Side-chain replacements in a minibinder against a SnoaL-like domain protein

The target is a SnoaL-like domain protein from Marinomonas.

Target sequence: MNILALSDDEIRDLAEQIWGDMVKGANSKDWALYSKYMLPESADEQARAAVEHQWQYSKMFTSLTEEREFLSVLRQGDHVVVLWKQWSSKVEGDFLVMLYLKSIADEVKVIGSWIR

Starting binder: SDEEVVRPIERAAEEVARERGLKYTLLLVRKDGRLTVFVFLWDEDDFPVAGVAVPVPEQRAENVEERLKRLLRRLLASGEFGPLHIPTLSENN

In silico complex, binder last:
Amino acid sequence: MNILALSDDEIRDLAEQIWGDMVKGANSKDWALYSKYMLPESADEQARAAVEHQWQYSKMFTSLTEEREFLSVLRQGDHVVVLWKQWSSKVEGDFLVMLYLKSIADEVKVIGSWIR
Amino acid sequence: SDEEVVRPIERAAEEVARERGLKYTLLLVRKDGRLTVFVFLWDEDDFPVAGVAVPVPEQRAENVEERLKRLLRRLLASGEFGPLHIPTLSENN
């Protein structure tokens, strides 16, 4: 599957599944679920330790709401960036989620994620 | 010793955190005998506002404390944050 060849709606449907699993993973502190779509080399022991450390201290990262507002799909070279307005049940405000997705060996992988 | 290596890193984190009214944490991760020190800065709502991975070389690195402070201040100014976007302190910082 080549994500760059998909329509925006098809990309959104995939991204909603991926980010939804990441939200559930973060909220339950479940590394396997959070990292399910990451490249294996990006999901190493150092990355896990750093993410779990952040879960230990962050109210926002571990209380993300299931509700979110889709904003856009951006096509940037060999990957796409999917944008949402995300909320937290414990921290007020609108947060921008940027999820970076790329097709590698016909599989869609997470190559990055920001919340700002 | 790990203490000697970590001390300038902690001093940098503590100074930047204090001047900005932030909190800091350190995470030490050892893999294959190599130490990496992660530094995180947090606001009063425990929102992560900066993070840096500091690989600890076998030899003493010059100006680690000052380079780390500079990078942390730059990240705070840029507003970058996120669990998967943790820049590494390098000789170019």

All structures and binding changes here are computed predictions, not measurements.

1. With F40Y and S78H in place, the binder is predicted to underperform the starting design, which remains the current lead. Binder F40 lies against target A50, H53 and Q54, whereas binder S78 only grazes target R116. The new design has no reliable pose, so neither replacement can be singled out.

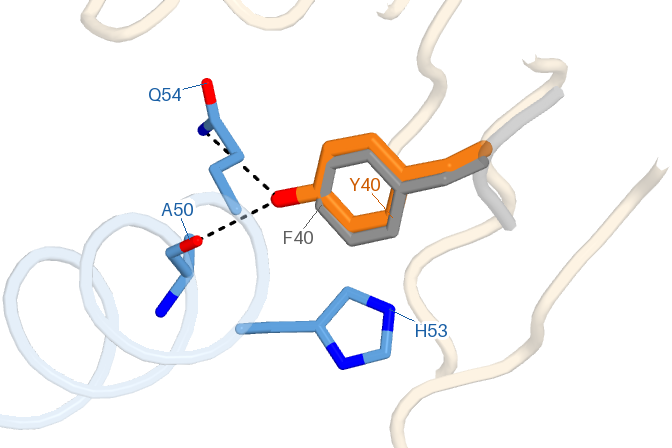
F40Y with target A50, H53 and Q54, the old side chain gray, the new one orange and the target residues blue. Each close-up shows one of several predicted models, with close polar atoms joined by dashes; the discussion ignores those that don't recur across predictions.

2. This design carries the loop replacements F81Y and H85N, and its better predicted binding makes it the current lead. Binder F81 hardly engages the target, but Y81 hydrogen-bonds to target Q54, rests on Q54 and F61, and pairs backbones with I115. Binder N85 keeps histidine's hydrogen bond to the target S113 backbone but loses the one to W114, while binder E80 gains a salt bridge to target R116. This comparison alone cannot apportion the gain.

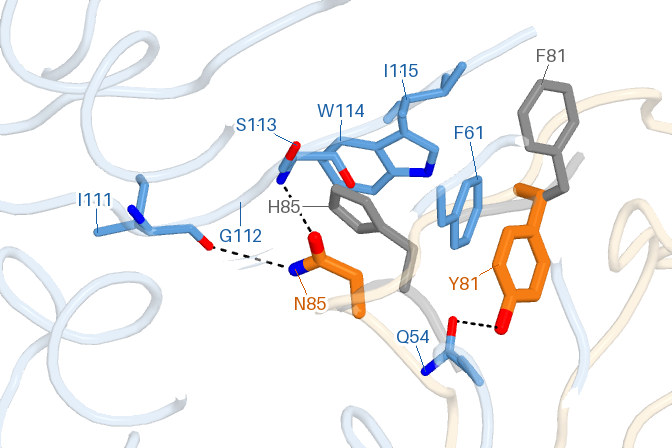
F81Y and H85N with target Q54, F61 and I111 through I115.

3. The binder bearing F38W is expected to perform like the current lead, so F38 stays. On the binder's second strand, tryptophan keeps the contact with target A50 and adds packing and a hydrogen bond to Q46, without evident benefit.

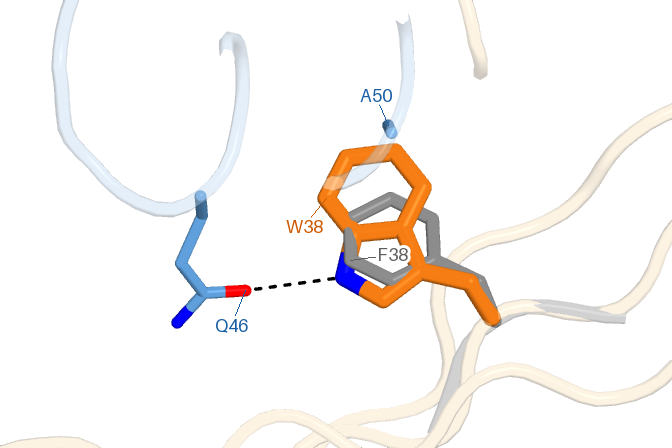
F38W with target Q46 and A50.

4. Swapping in F38K leaves a far weaker binder in the model. Lysine still reaches target A50 and also lies against Q46. Since both aromatic residues serve here, the likely cost is trading a broad nonpolar ring for a flexible, charged chain against the target helix.

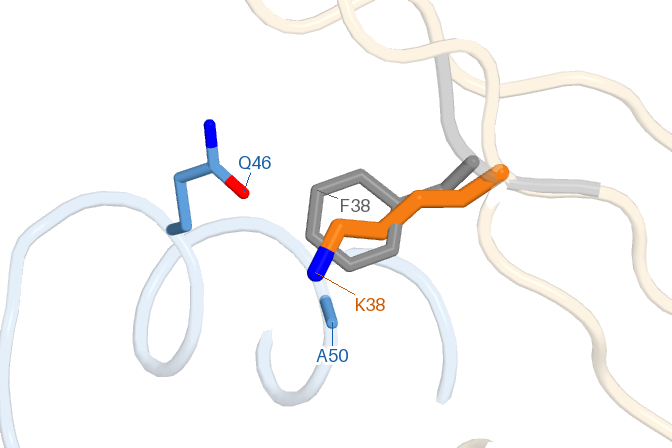
F38K with target Q46 and A50.

5. The replacement G82W weakens predicted affinity. The loop glycine only skims target S113 and W114, and tryptophan finds no lasting partner. Binder L84 gains contact with target G112, but binder E80 loses its hold on target R116, and binder Y81 its backbone bond to target I115. The bulky ring probably displaces the loop.

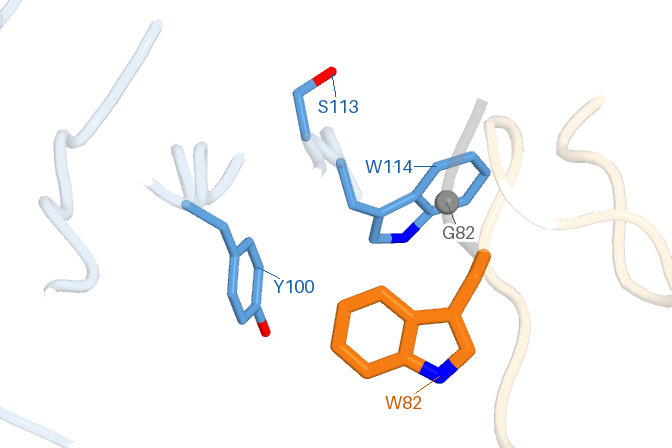
G82W with target Y100, S113 and W114.

6. With F47M in place, the design is predicted to outbind the current lead and succeeds it. The loop phenylalanine touches target M60, F61 and I115, whereas methionine settles against M60, V91 and F95. A flexible nonpolar chain may fit this hydrophobic patch better than a rigid ring. The gain comes despite loss of the salt bridge from binder E80 to target R116.

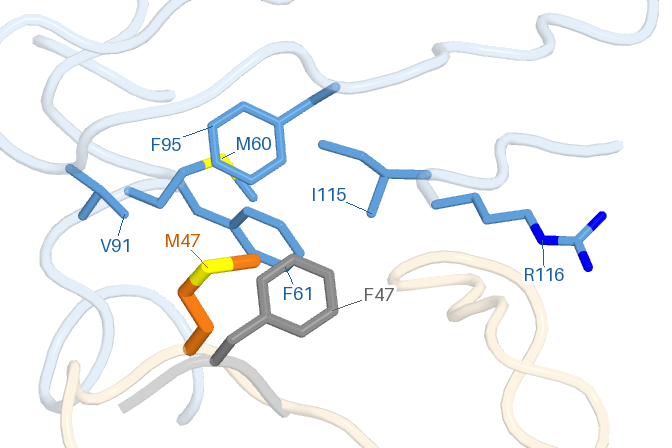
F47M with target M60, F61, V91, F95 and I115.

7. Here the binder carries L71A and matches the current lead in computed binding, so L71 is retained. Neither residue, on the binder's second helix, makes steady contact with the target, which may explain the tolerance. Binder E80 slips off target W114 at no apparent cost.

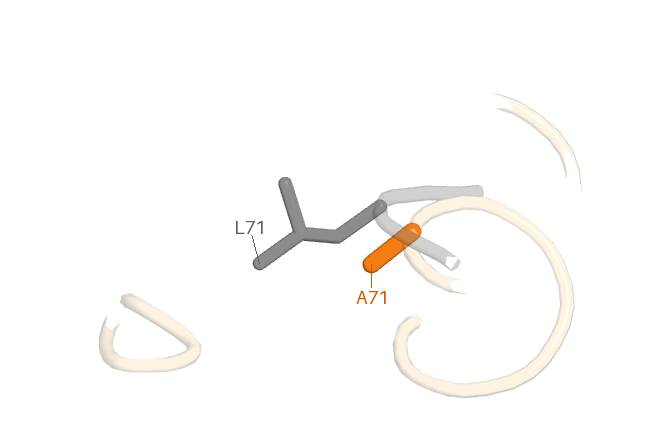
L71A, with no target residue near enough to draw.

8. The binder bearing D46G falls short of the current lead in predicted binding. The loop aspartate rests against target K59, while glycine instead makes a backbone hydrogen bond to target S58. Binder M47 loses target V91, although binder K31 gains a salt bridge to target D44. Removing an acid beside a lysine, or loosening the loop, could account for the decline.

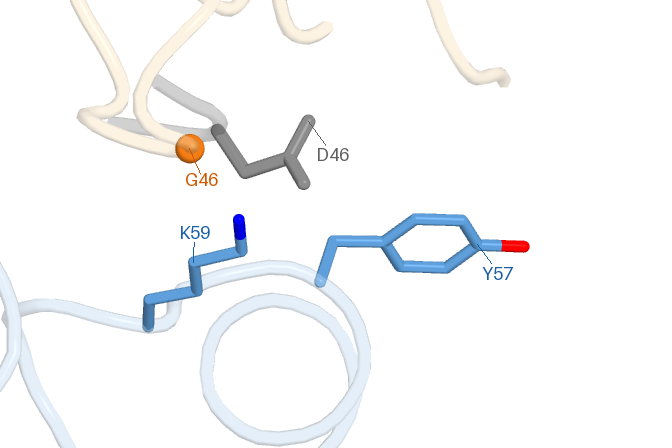
D46G with target Y57 and K59.

9. Swapping in L27Q and D45E is expected to give a much weaker binder. On the first strand, Q27 keeps leucine's contacts with target A49 and H53 and adds a hydrogen bond to the A49 backbone. Binder residue 45 stays marginal as either acid. Elsewhere, binder V29 gains target A49, while binder T36 and M47 lose target Q46 and V91, respectively. Partly burying an amide may be costly, but the two replacements are not tested apart.

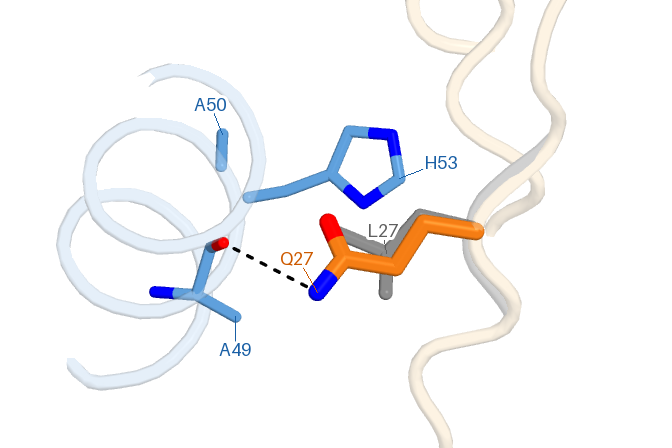
L27Q with target A49, A50 and H53.

10. The replacement M47Y lowers modelled affinity. Tyrosine keeps target M60 and hydrogen-bonds to the I115 backbone, but gives up V91 and F95. Both rings tried here fare worse than methionine, suggesting that a pliable hydrophobic fit is worth more than an added polar bond.

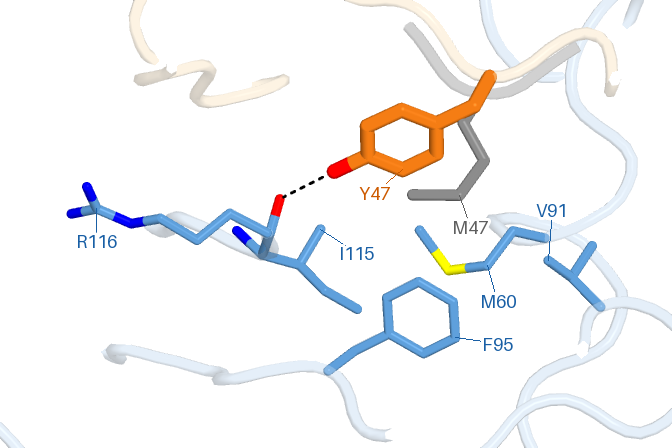
M47Y with target M60, V91, F95 and I115.

11. With E80D in place, the binder appears in the model to match the current lead, and E80 stays. Both loop acids lie against target W114 and R116, and the shorter one also forms a salt bridge with R116. That pairing seems to add little, perhaps because water competes for the charges.

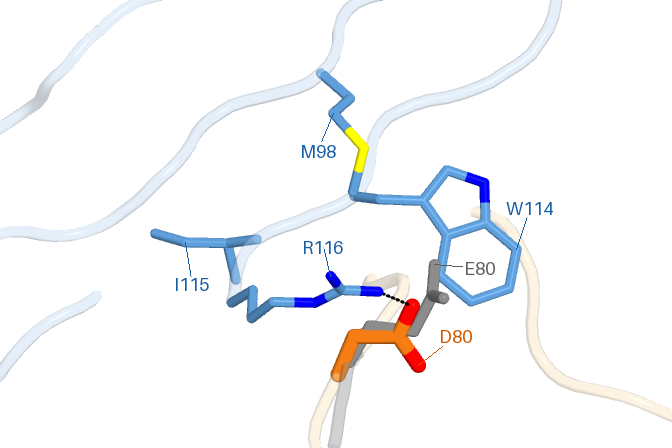
E80D with target M98, W114, I115 and R116.

12. This design carries G82S, is predicted to outperform the current lead, and takes its place. Where glycine makes only glancing contact, serine hydrogen-bonds to the target S113 backbone and leans on W114. Binder N85 also gains a bond to the target I111 backbone. A small hydroxyl side chain seems well suited to the free backbone groups of this target strand.

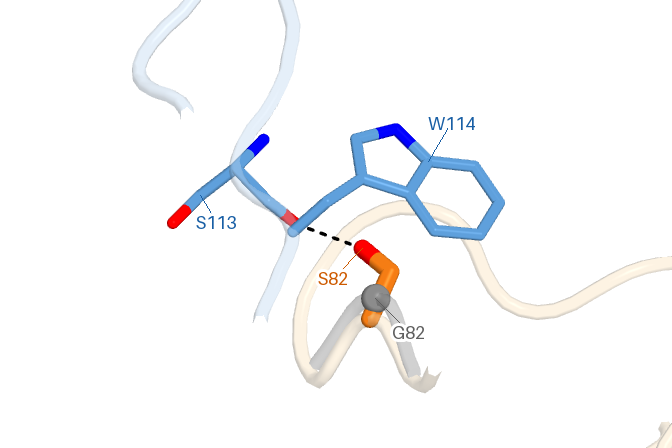
G82S with target S113 and W114.

13. The binder bearing L84G falls far below the current lead in computed binding. The loop leucine nestles against target Y34, M38 and S113, whereas glycine merely brushes V51. Binder N85 also loses its bond to target I111 and its contact with W114. The leucine probably acts as a hydrophobic anchor that positions its neighbor.

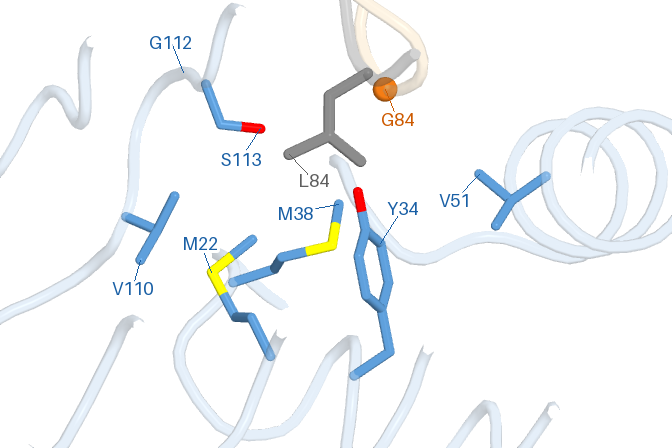
L84G with target Y34, M38, V51, G112 and S113.

14. Swapping in D45N gives about the same predicted affinity, and the replacement is not kept. Aspartate sits at the fringe of target K59 and V91, and asparagine makes firmer contact with V91. The charge at this loop position appears dispensable.

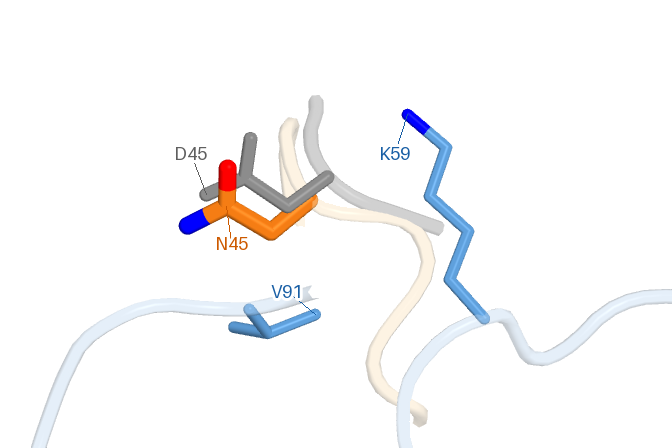
D45N with target K59 and V91.

15. Together, E80I and S82I sharply reduce predicted affinity. Both isoleucines touch target W114, but binder position 80 loses target R116, and position 82 its bond to the target S113 backbone. Between them, binder Y81 loses its packing against target Q54 and F61 and its backbone pairing with I115. The branched side chains may distort the loop, though their separate shares are unknown.

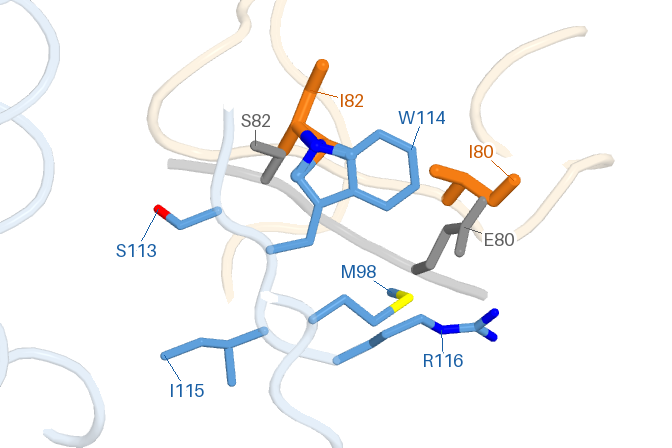
E80I and S82I with target M98 and S113 through R116.

16. With Y81F in place, the binder is expected to underperform the current lead. Phenylalanine preserves the backbone pairing with target I115 and the packing against Q54, but lacks the Q54 hydrogen bond and the F61 contact. This reversal isolates the hydroxyl and suggests that tyrosine contributes to the gain in design 2.

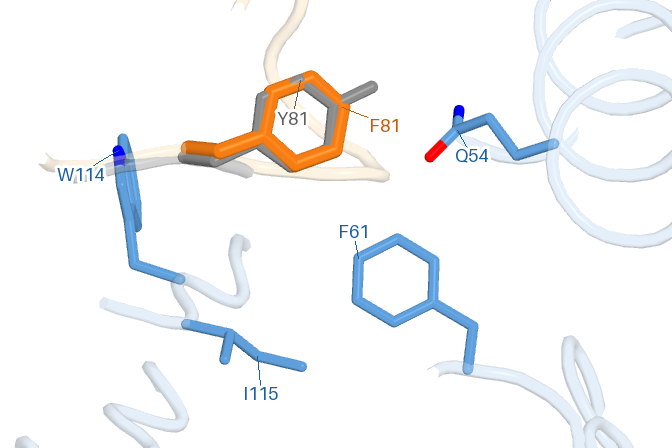
Y81F with target Q54, F61, W114 and I115.

17. Here the binder carries S82A and trails the current lead by a wide margin in modelled binding. Alanine still touches target W114, but the hydrogen bond to the S113 backbone disappears. With no other contact changing, the hydroxyl is the likely source of serine's advantage.

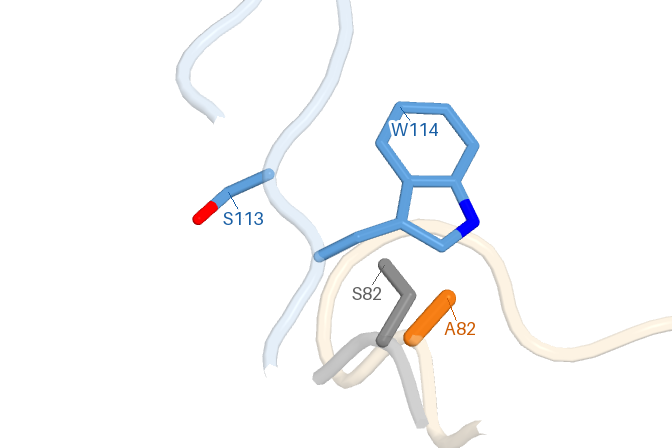
S82A with target S113 and W114.

18. The binder bearing L26S is predicted to bind much like the current lead, which stands. Both residues scarcely reach target H53. Side chains alternate sides along a strand, so this one probably faces away from the surface that binder T25 and L27 engage.

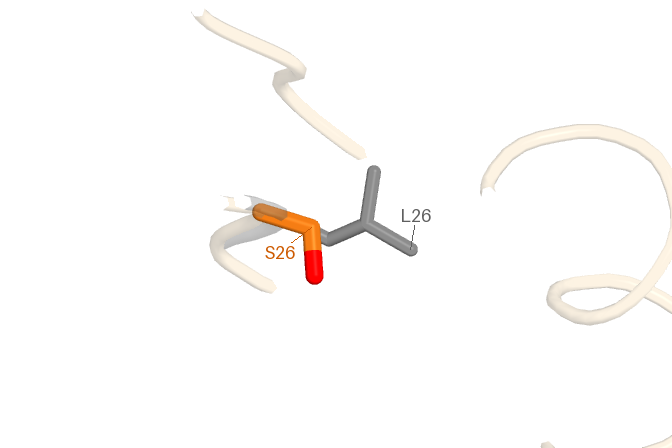
L26S, with no target residue near enough to draw.

19. Swapping in L84I yields a stronger binder in the model, and the replacement is kept. Isoleucine retains target Y34, M38 and S113 and adds G112, while binder D45 gains contact with target V91. Since the two side chains are equal in size, the benefit probably comes from shape.

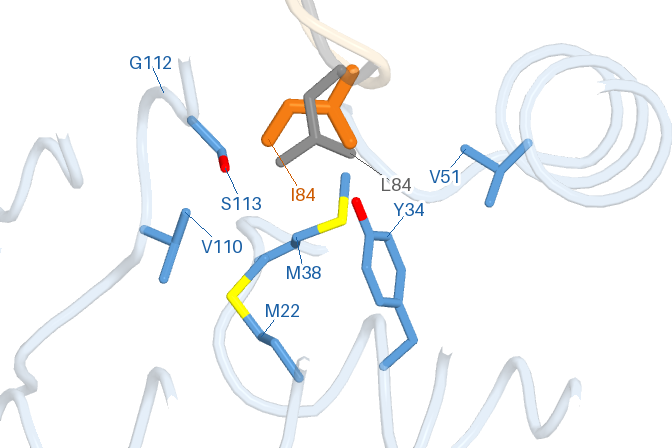
L84I with target Y34, M38, V110, G112 and S113.

Design 19 is the best overall. It carries F47M, F81Y, G82S, L84I and H85N, has a confidently modelled interface, and is predicted to bind far better than the starting design.

Final binder: SDEEVVRPIERAAEEVARERGLKYTLLLVRKDGRLTVFVFLWDEDDMPVAGVAVPVPEQRAENVEERLKRLLRRLLASGEYSPINIPTLSENN

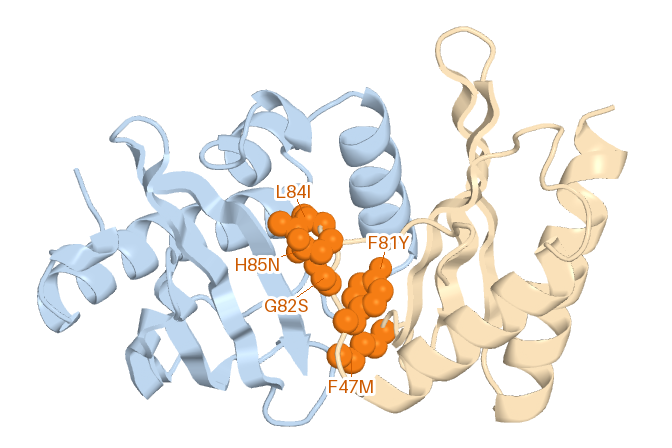
The final complex, with the target pale blue, the binder pale orange and the side chains that differ from the start as orange spheres.

The predictions favor a binder whose strands cover the target helix from Q46 to Y57. Binder T25 and T36 supply hydrogen bonds there, while L27, V29, F38, F40 and W42 supply nonpolar surface, with either tested ring acceptable at 38. In the adjoining binder loop, aspartate is preferred to glycine at 46, beside target K59, and methionine to either tested ring at 47, against target M60 and F95.

Along the target strand from I111 to R116, the predictions favor a closely fitted binder loop: tyrosine at 81 to reach target Q54, serine at 82 to bond with the target backbone, and isoleucine at 84 against target Y34 and M38. Binder N85 also bonds to that backbone, though its contribution is never isolated.

The predictions argue most strongly against lysine at binder position 38, losing the hydroxyl at 82 and removing the side chain at 84, as well as the pairs L27Q with D45E and E80I with S82I. Tryptophan at 82 and the pair F40Y with S78H are also disfavored. An extra hydrogen bond or salt bridge does not by itself ensure better predicted binding, especially when existing packing is given up.